# Swapping side chains on a minibinder for a nickel transport protein

The binder covers a patch of strands, flanking loops and a helix on a nickel transport protein from Rhodobacterales. Two helices of the 66-residue minibinder face this surface. Every structure and outcome here is computed, and none is measured.

Target sequence: MKRLIALLTAAVVSSTAAVAHQLNVFAYVEDGTVVVESRFSNGNLPQLGEVSVLDAGGEALMLLPLQEDGTVRFPLDPVHADTGLLIEVRTGEGHDNYWILTPDDIARGSGS

Starting binder: QPSREEQRRLLEELWNTTAKGEAEEALRELEAELAKEQGGPLSPKERRALRVRFLIAAKSAFERQA

Predicted complex (target, then binder):
């Protein structure tokens, strides 16, 4: 009886944990710096992660490790202001997502 | 009236819930058409470049309409 309840509890927890690991990615420009913020849907921060910054032609400009607070910051090169960037975040648990930083997103962070 | 930050957040949520999936499906259709046109699948590099250009363009167009 106790063992069956424990097995059912473990199954439920496992299913819930899998759903709770959806990765949310946000990025914006602040004072010439691109700020990337990553967080799982359950509020936890990814413990491992890599951020790829791609130009509009699909070339990787940089690869950066996520910081402990789930963020990455890098200077915006103004040559990409009119074309935009794609920011991919890959965690070690197979949960990946991306943020499209558009020319309008860049302009909002550069103007005021 | 929502602040500029609130407006941006709402626009991003609208993109994620309404247009992003349609854009990704349109991208898959475009990939298939280009593969047919060139007589073979796109290379991984070609697909990555197409994906980035297409998604930036699609979201930019969505933002201009909103």
């Amino acid at each position: 009886m106790k063992r069956l309840i424990a097995l059912l509890t473990a199954a439920v927890v496992s299913s819930t944990a899998a759903v709770a690991h959806q990765l949310n990615v946000f990025a914006y420009v602040e004072d010439g710096t691109v700020v990337v913020e990553s967080r799982f849907s359950n509020g936890n921060l990814p413990q491992l992660g890599e951020v790829s910054v791609l130009d509009a032609g699909g070339e990787a400009l940089m690869l950066l490790p996520l910081q402990e607070d789930g963020t990455v910051r890098f200077p915006l090169d103004p040559v990409h202001a009119d074309t935009g960037l794609l920011i991919e975040v890959r965690t070690g648990e197979g949960h990946d997502n991306y943020w499209i930083l558009t020319p309008d997103d860049i302009a909002r962070g550069s103007g005021s | 009236q929502p602040s500029r930050e609130e407006q941006r957040r709402l626009l991003e949520e609208l993109w994620n819930t309404t247009a992003k999936g349609e854009a990704e499906e349109a991208l898959r259709e475009l990939e298939a058409e280009l593969a047919k046109e060139q007589g073979g699948p796109l290379s991984p590099k070609e697909r990555r470049a197409l994906r980035v250009r297409f998604l930036i363009a699609a979201k930019s167009a969505f933002e201009r309409q909103a």

Each design makes swaps in the template, the best binder so far, and is judged against it. Swaps carry forward only when a design becomes the template.

## V52N, L55G

Binder V52 rests on target L54, A56, G58 and L86, and binder L55 on target Y98 and I100. What if they become asparagine and glycine?

Prediction: The effect is strongly negative, with no reliable placement of the binder. Lost hydrophobic packing is a likely cause, and glycine may also loosen the helix.

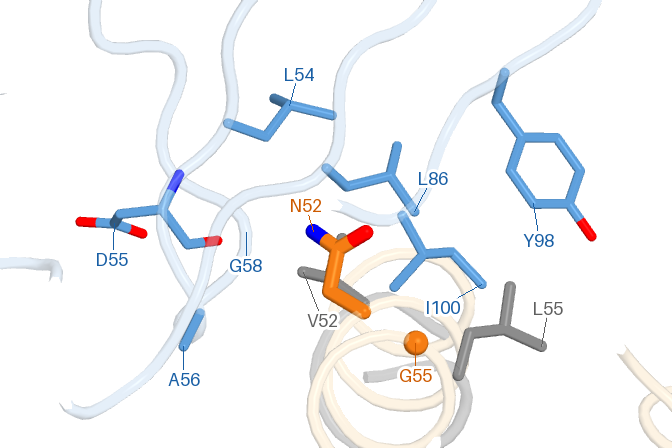
V52N and L55G on the template's pose near target L54, L86, Y98 and I100, with old side chains gray, new ones orange and target residues blue. The close-ups each come from a single predicted structure, whose polar contacts are dashed; the discussion ignores those that don't recur across predictions.

## A49E, R51Q, V52A

Binder A49 grazes the target's A56–G58 loop, R51 brushes target Y98, and V52 meets target L54 and L86. How does swapping all three fare?

Prediction: The swaps impair binding and leave the pose uncertain. Glutamate may suit this acid-flanked loop poorly, but no swap is isolated.

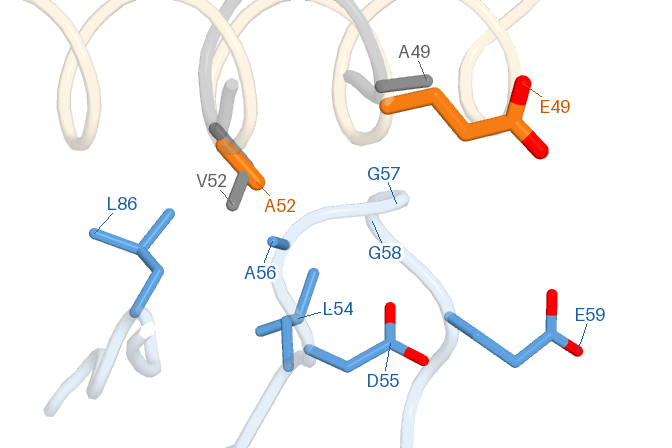
V52A and A49E beside target L54–E59 and L86.

## L55F, I56R, K59R

Binder L55 covers target Y98, I56 nestles among target A56, G84, L85 and I100, and K59 hydrogen-bonds to target I100's backbone. What do larger residues do?

Prediction: Binding is greatly impaired, and no dependable complex emerges. Burying a charge at binder position 56 could be responsible.

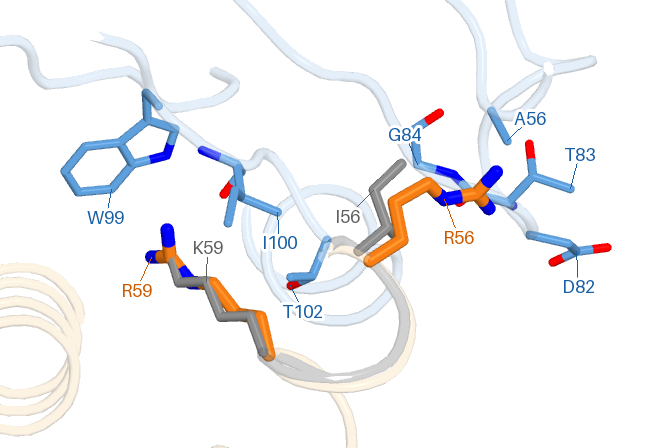
I56R and K59R on the template's pose, near target G84, I100 and T102.

## E24D

Binder E24 hydrogen-bonds to target Y98. What happens with a shorter acid?

Prediction: The effect is negative, and the pose becomes doubtful. Since the charge is unchanged, aspartate probably lacks the reach for that bond.

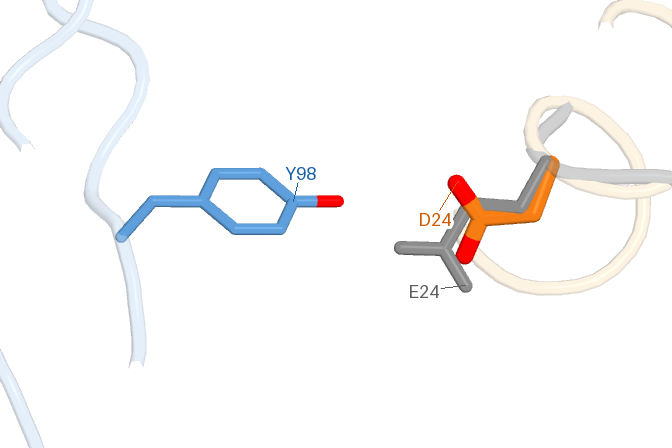
E24D on the template's pose, beside target Y98.

## E24R, L55E

Binder E24 and L55 both contact target Y98. What if one reverses its charge and the other gains one?

Prediction: This pair impairs binding, with no clear docking. Both the hydrogen bond and the nonpolar cover for the tyrosine may be lost.

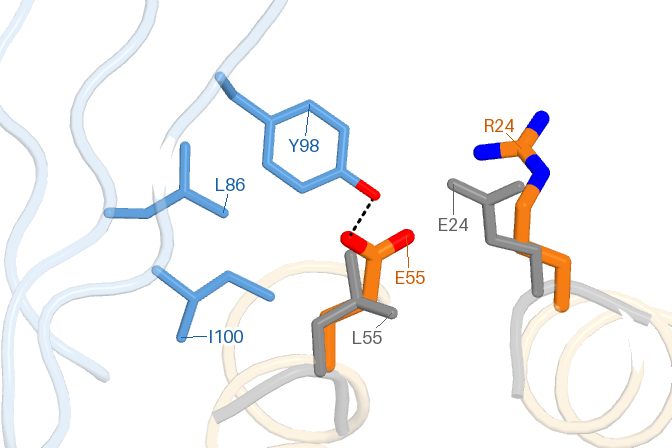
L55E and E24R near target L86, Y98 and I100.

## A49S, I56K

Binder A49 skims the target's A56–G58 loop, while I56 lies against target L85 and I100. How do serine and lysine compare?

Prediction: A large negative effect follows, and the placement is unresolved. Lysine, like arginine, would bring charge into a largely nonpolar site.

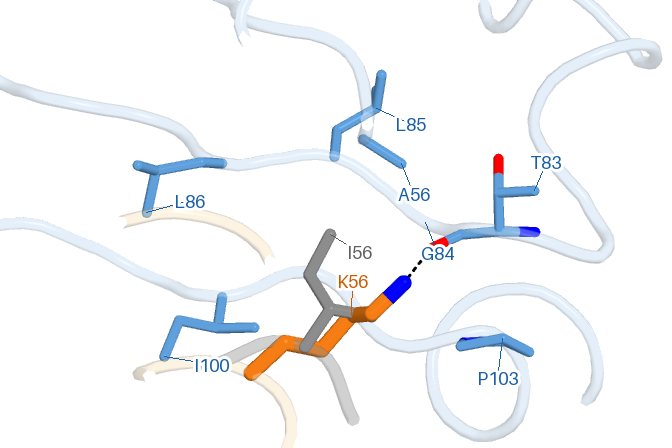
I56K among target A56, G84, L85 and I100.

## R8Y, K20Q, V52A

Binder R8 lies against target R108, K20 against target Y98, and V52 against target L54, A56, G58 and L86. What comes of removing two charges and trimming the valine?

Prediction: Binding improves, and this design becomes the template. Binder Y8 packs against target R108, Q20 adds a hydrogen bond to target Y98, and A52 keeps target L86. Less repulsion and the new bond may outweigh a lost salt bridge between binder K45 and target E59.

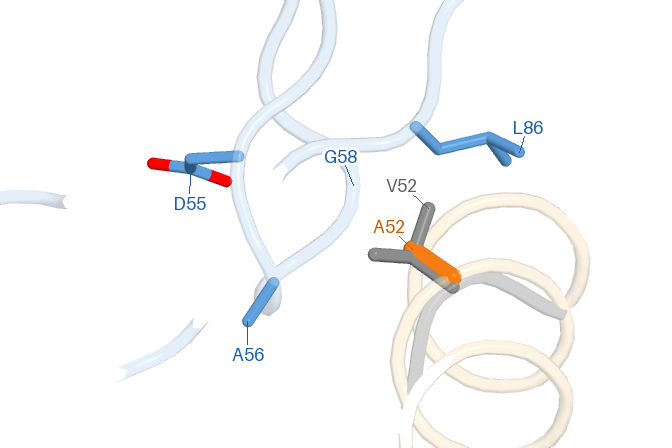
V52A near target A56, G58 and L86, with the old binder on the new pose.

## L50A, I56D

Binder L50 has no lasting target contact, whereas I56 sits by target L85 and I100. What do alanine and aspartate bring?

Prediction: They severely impair binding, leaving no trustworthy pose. The cost of stripping water from a buried aspartate is a plausible reason.

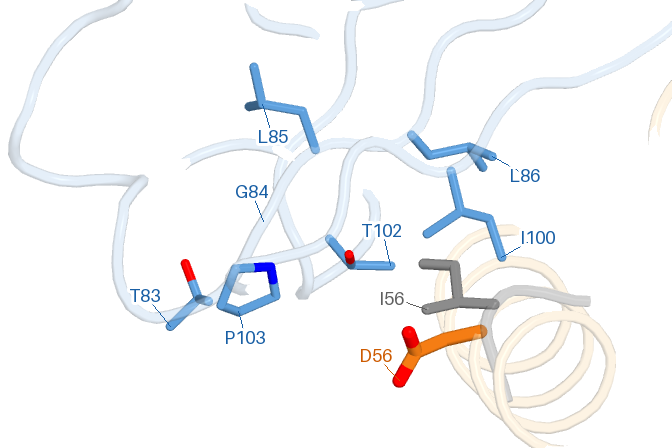
I56D near target G84, L85, L86 and I100.

## E5D, S60L

Binder E5 makes no steady contact, and S60 only just reaches target T102 and P103. How do aspartate and leucine fare?

Prediction: The effect is positive, giving a new template. The pose shifts, binder L60 settles on target T102 and P103, and binder W15 leaves target I100. Binder D5 still has no partner, so leucine's packing is the likelier cause, though it is not tested alone.

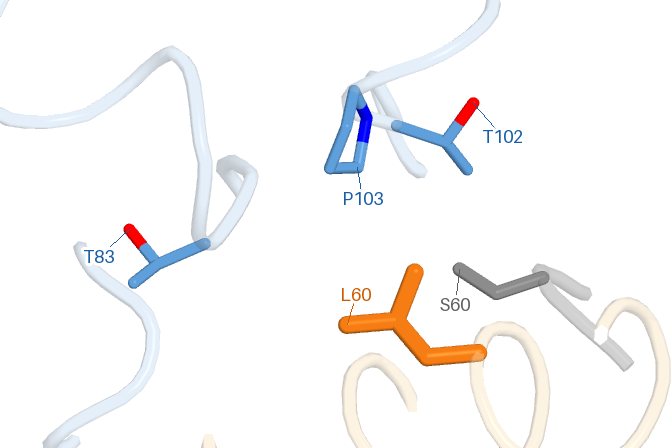
S60L beside target T83, T102 and P103.

## A49M, A52V

Binder A49 now touches target G58, and A52 touches target L54 and L86. What if both grow?

Prediction: Binding is sharply impaired. In a shifted pose, binder M49 meets target G57 and V52 regains its original contacts. Crowding at the loop is possible, but the contacts do not explain so large a loss.

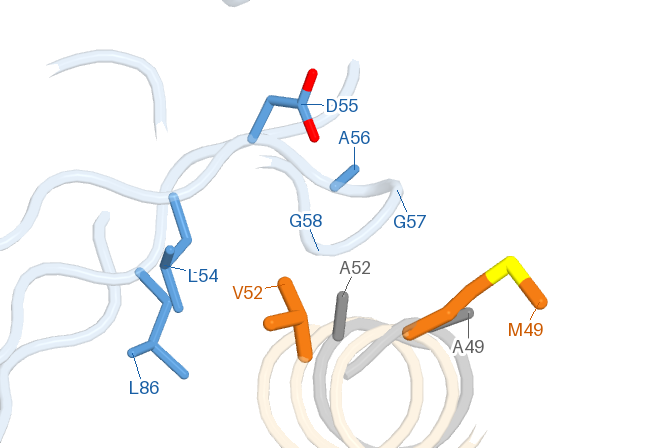
A52V and A49M near target L54–G58 and L86, with the old binder on the new pose.

## E12I, L60W

Binder E12 rests on target W99 near D105, and binder L60 on target T102 and P103. What do isoleucine and tryptophan change?

Prediction: The net effect is negative. The binder moves, its I12 adding target F26 and its W60 hydrogen-bonding to target D104. Contacts with target L54 and G58 are lost, perhaps offsetting those gains.

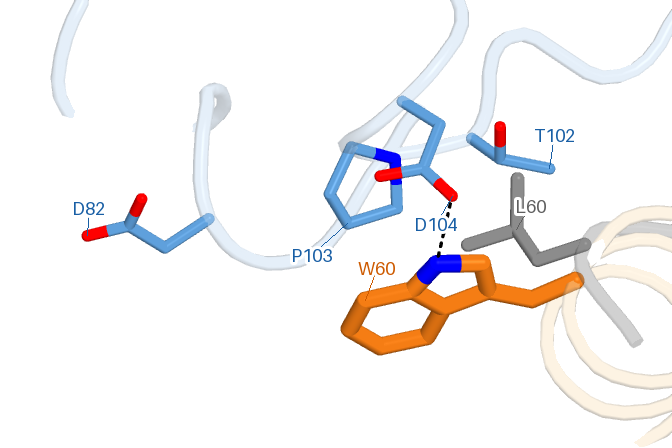
L60W near target T102, P103 and D104, with the old binder on the new pose.

## A49R, A52G, I56F

Binder A49 contacts target G58, A52 target L54 and L86, and I56 target A56, L85 and L86. What follows from redistributing their bulk?

Prediction: The swaps greatly impair binding, and no convincing pose remains. Arginine and phenylalanine may be too big here, while glycine may weaken the helix.

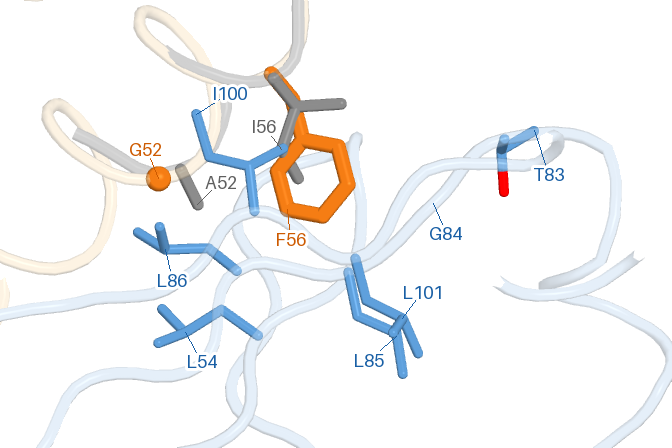
I56F and A52G on the template's pose, near target L54, L85, L86 and I100.

## E12I, R48F

Binder E12 touches target W99, while binder R48 lies against target R90 and forms salt bridges with target E50 and E88. What if both turn hydrophobic?

Prediction: The effect is heavily negative, with uncertain docking. Losing the salt bridges may contribute.

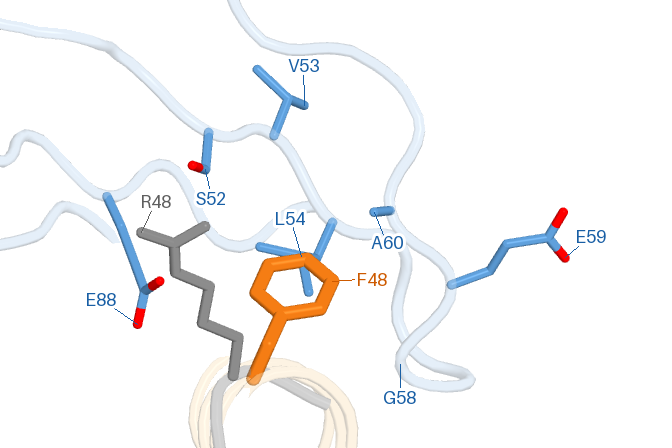
R48F on the template's pose, near target L54, E59 and E88.

## E12F, R48K

What if binder E12, on target W99, becomes aromatic, while binder R48, paired with target E50 and E88, becomes lysine?

Prediction: Binding is impaired. The pose shifts, with binder F12 spreading over target N24, V25, F26 and W99, and binder K48 merely brushing target G58. The new packing apparently cannot replace the salt bridges.

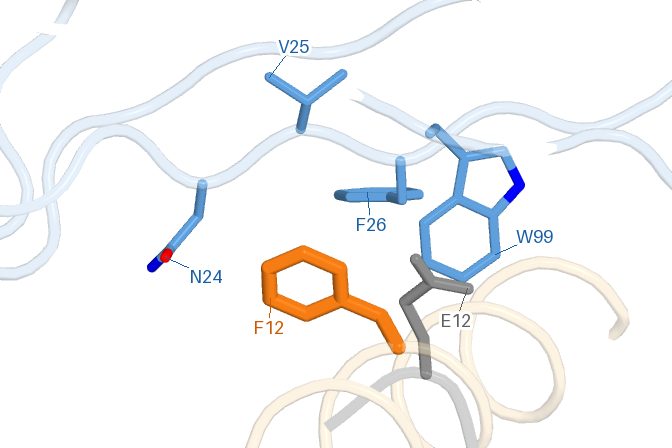
E12F near target N24, V25, F26 and W99, with the old binder on the new pose.

## Q20Y, I56L, K59R

Binder Q20 hydrogen-bonds to target Y98, I56 contacts target L85 and L86, and K59 lies on target I100 and T102. How do tyrosine and two conservative swaps fare?

Prediction: Their effect is strongly negative, and the binder finds no reliable position. Exact side-chain shape may matter, though any of the three could be responsible.

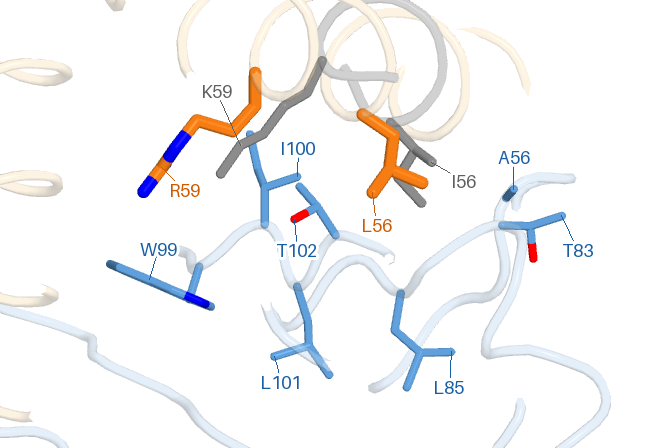
I56L and K59R near target A56, L85, I100 and T102.

## E12I, L55F

Binder E12 sits on target W99, and binder L55 on target Y98. What do isoleucine and phenylalanine do?

Prediction: They impair binding by a wide margin. Binder F55 reaches target Y98 and I100, but binder I12 has no steady partner, and contacts with target L54 and G58 lapse. The ring may lift the helix from that edge.

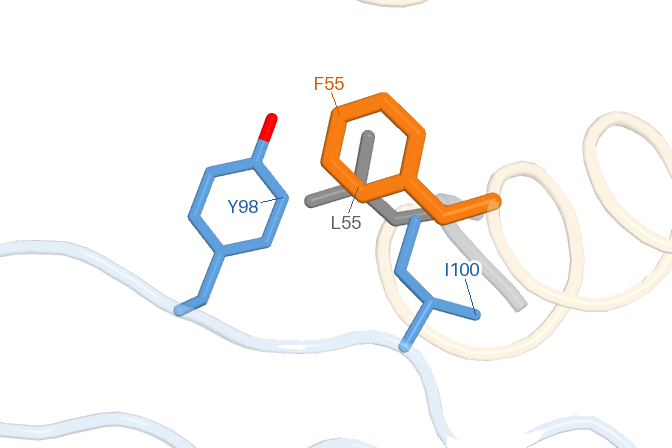
L55F beside target Y98 and I100.

## Q20Y, R51E, L60M

Binder Q20 bonds to target Y98, R51 pairs with target E88, and L60 covers target T102 and P103. What happens when all three change?

Prediction: The effect is very negative, leaving the complex ill-defined. Binder E51 would face another acid, probably turning attraction into repulsion.

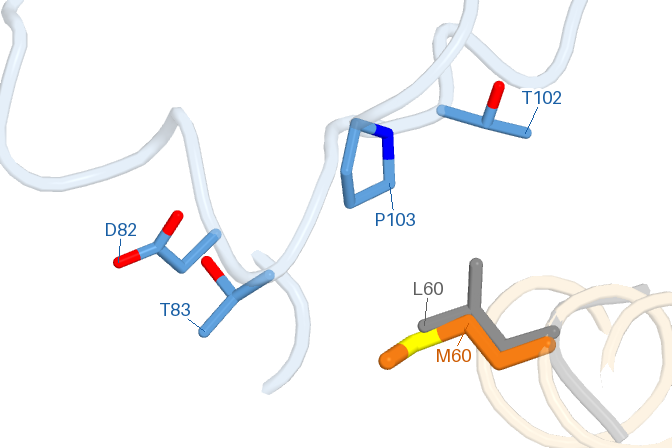
L60M on the template's pose, near target T102 and P103.

## R53A

Binder R53 leans on target G57 and G58. What does cutting it back to alanine do?

Prediction: This swap improves binding and enters the template. The pose shifts, and binder A53 forms a backbone-to-backbone hydrogen bond with target A56. A smaller side chain probably lets the helix approach the loop.

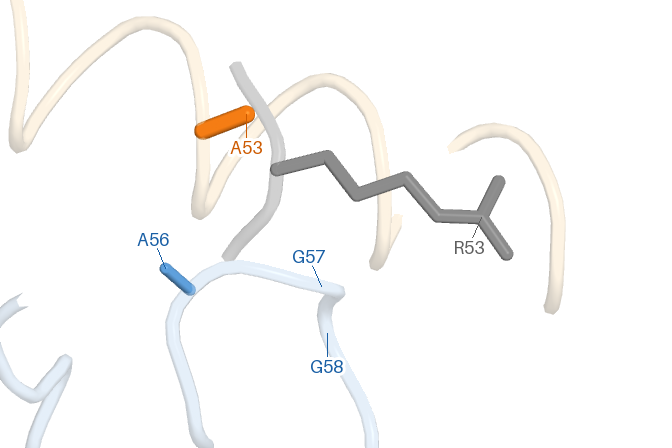
R53A beside target A56, G57 and G58.

## E12Q, R51K

Binder E12 touches target W99 near acidic D105, and binder R51 forms a salt bridge with target E88. How do glutamine and lysine compare?

Prediction: The effect is strongly positive, and both swaps are kept. Binder Q12 hydrogen-bonds to target D105 and packs against target F26 and W99. Binder K51 retains the bridge and adds target L86 and Y98, while binder Y8 gains target F26, A27 and Y28. Replacing repulsion with a hydrogen bond likely helps, but the two swaps' shares are unknown.

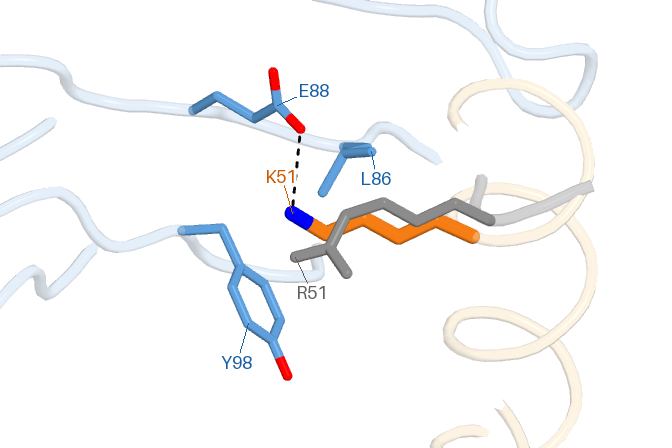
R51K among target L86, E88 and Y98.

## What does this target want from a binder?

The best design carries E5D, R8Y, E12Q, K20Q, R51K, V52A, R53A and S60L, and is predicted to bind far better than the start.

Final binder: QPSRDEQYRLLQELWNTTAQGEAEEALRELEAELAKEQGGPLSPKERRALKAAFLIAAKLAFERQA

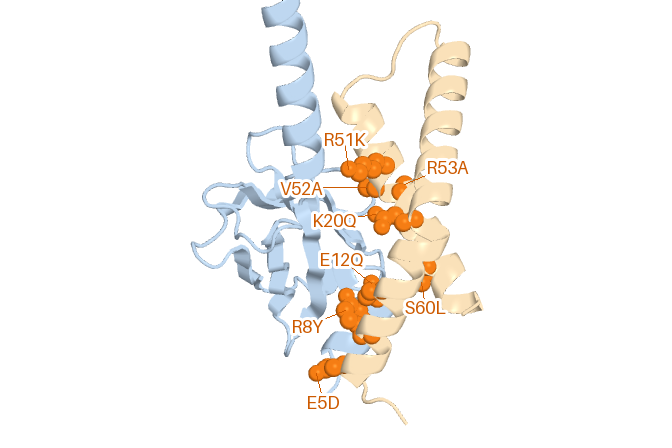
The final complex, with the target pale blue, the binder pale orange and changed side chains as orange spheres.

The predictions favor a hydrophobic center of binder L55 and I56 against target Y98, I100 and L85, with binder L60 on target P103. They also favor small residues at binder positions 49, 52 and 53, facing the target's A56–G58 loop.

Around this center, they favor matched polar partners: binder Q20 and E24 for target Y98, K51 for target E88, and K59 for target I100's backbone and D105. Neutral binder Y8 and Q12 appear to suit the surface around target F26 and D105.

The models argue against charge at binder position 56, a shorter acid at 24, and bulk beside the loop. Designs that replace binder R48, L55, I56 or K59, or make position 12 hydrophobic, are all predicted to bind less well, although those swaps always come with others.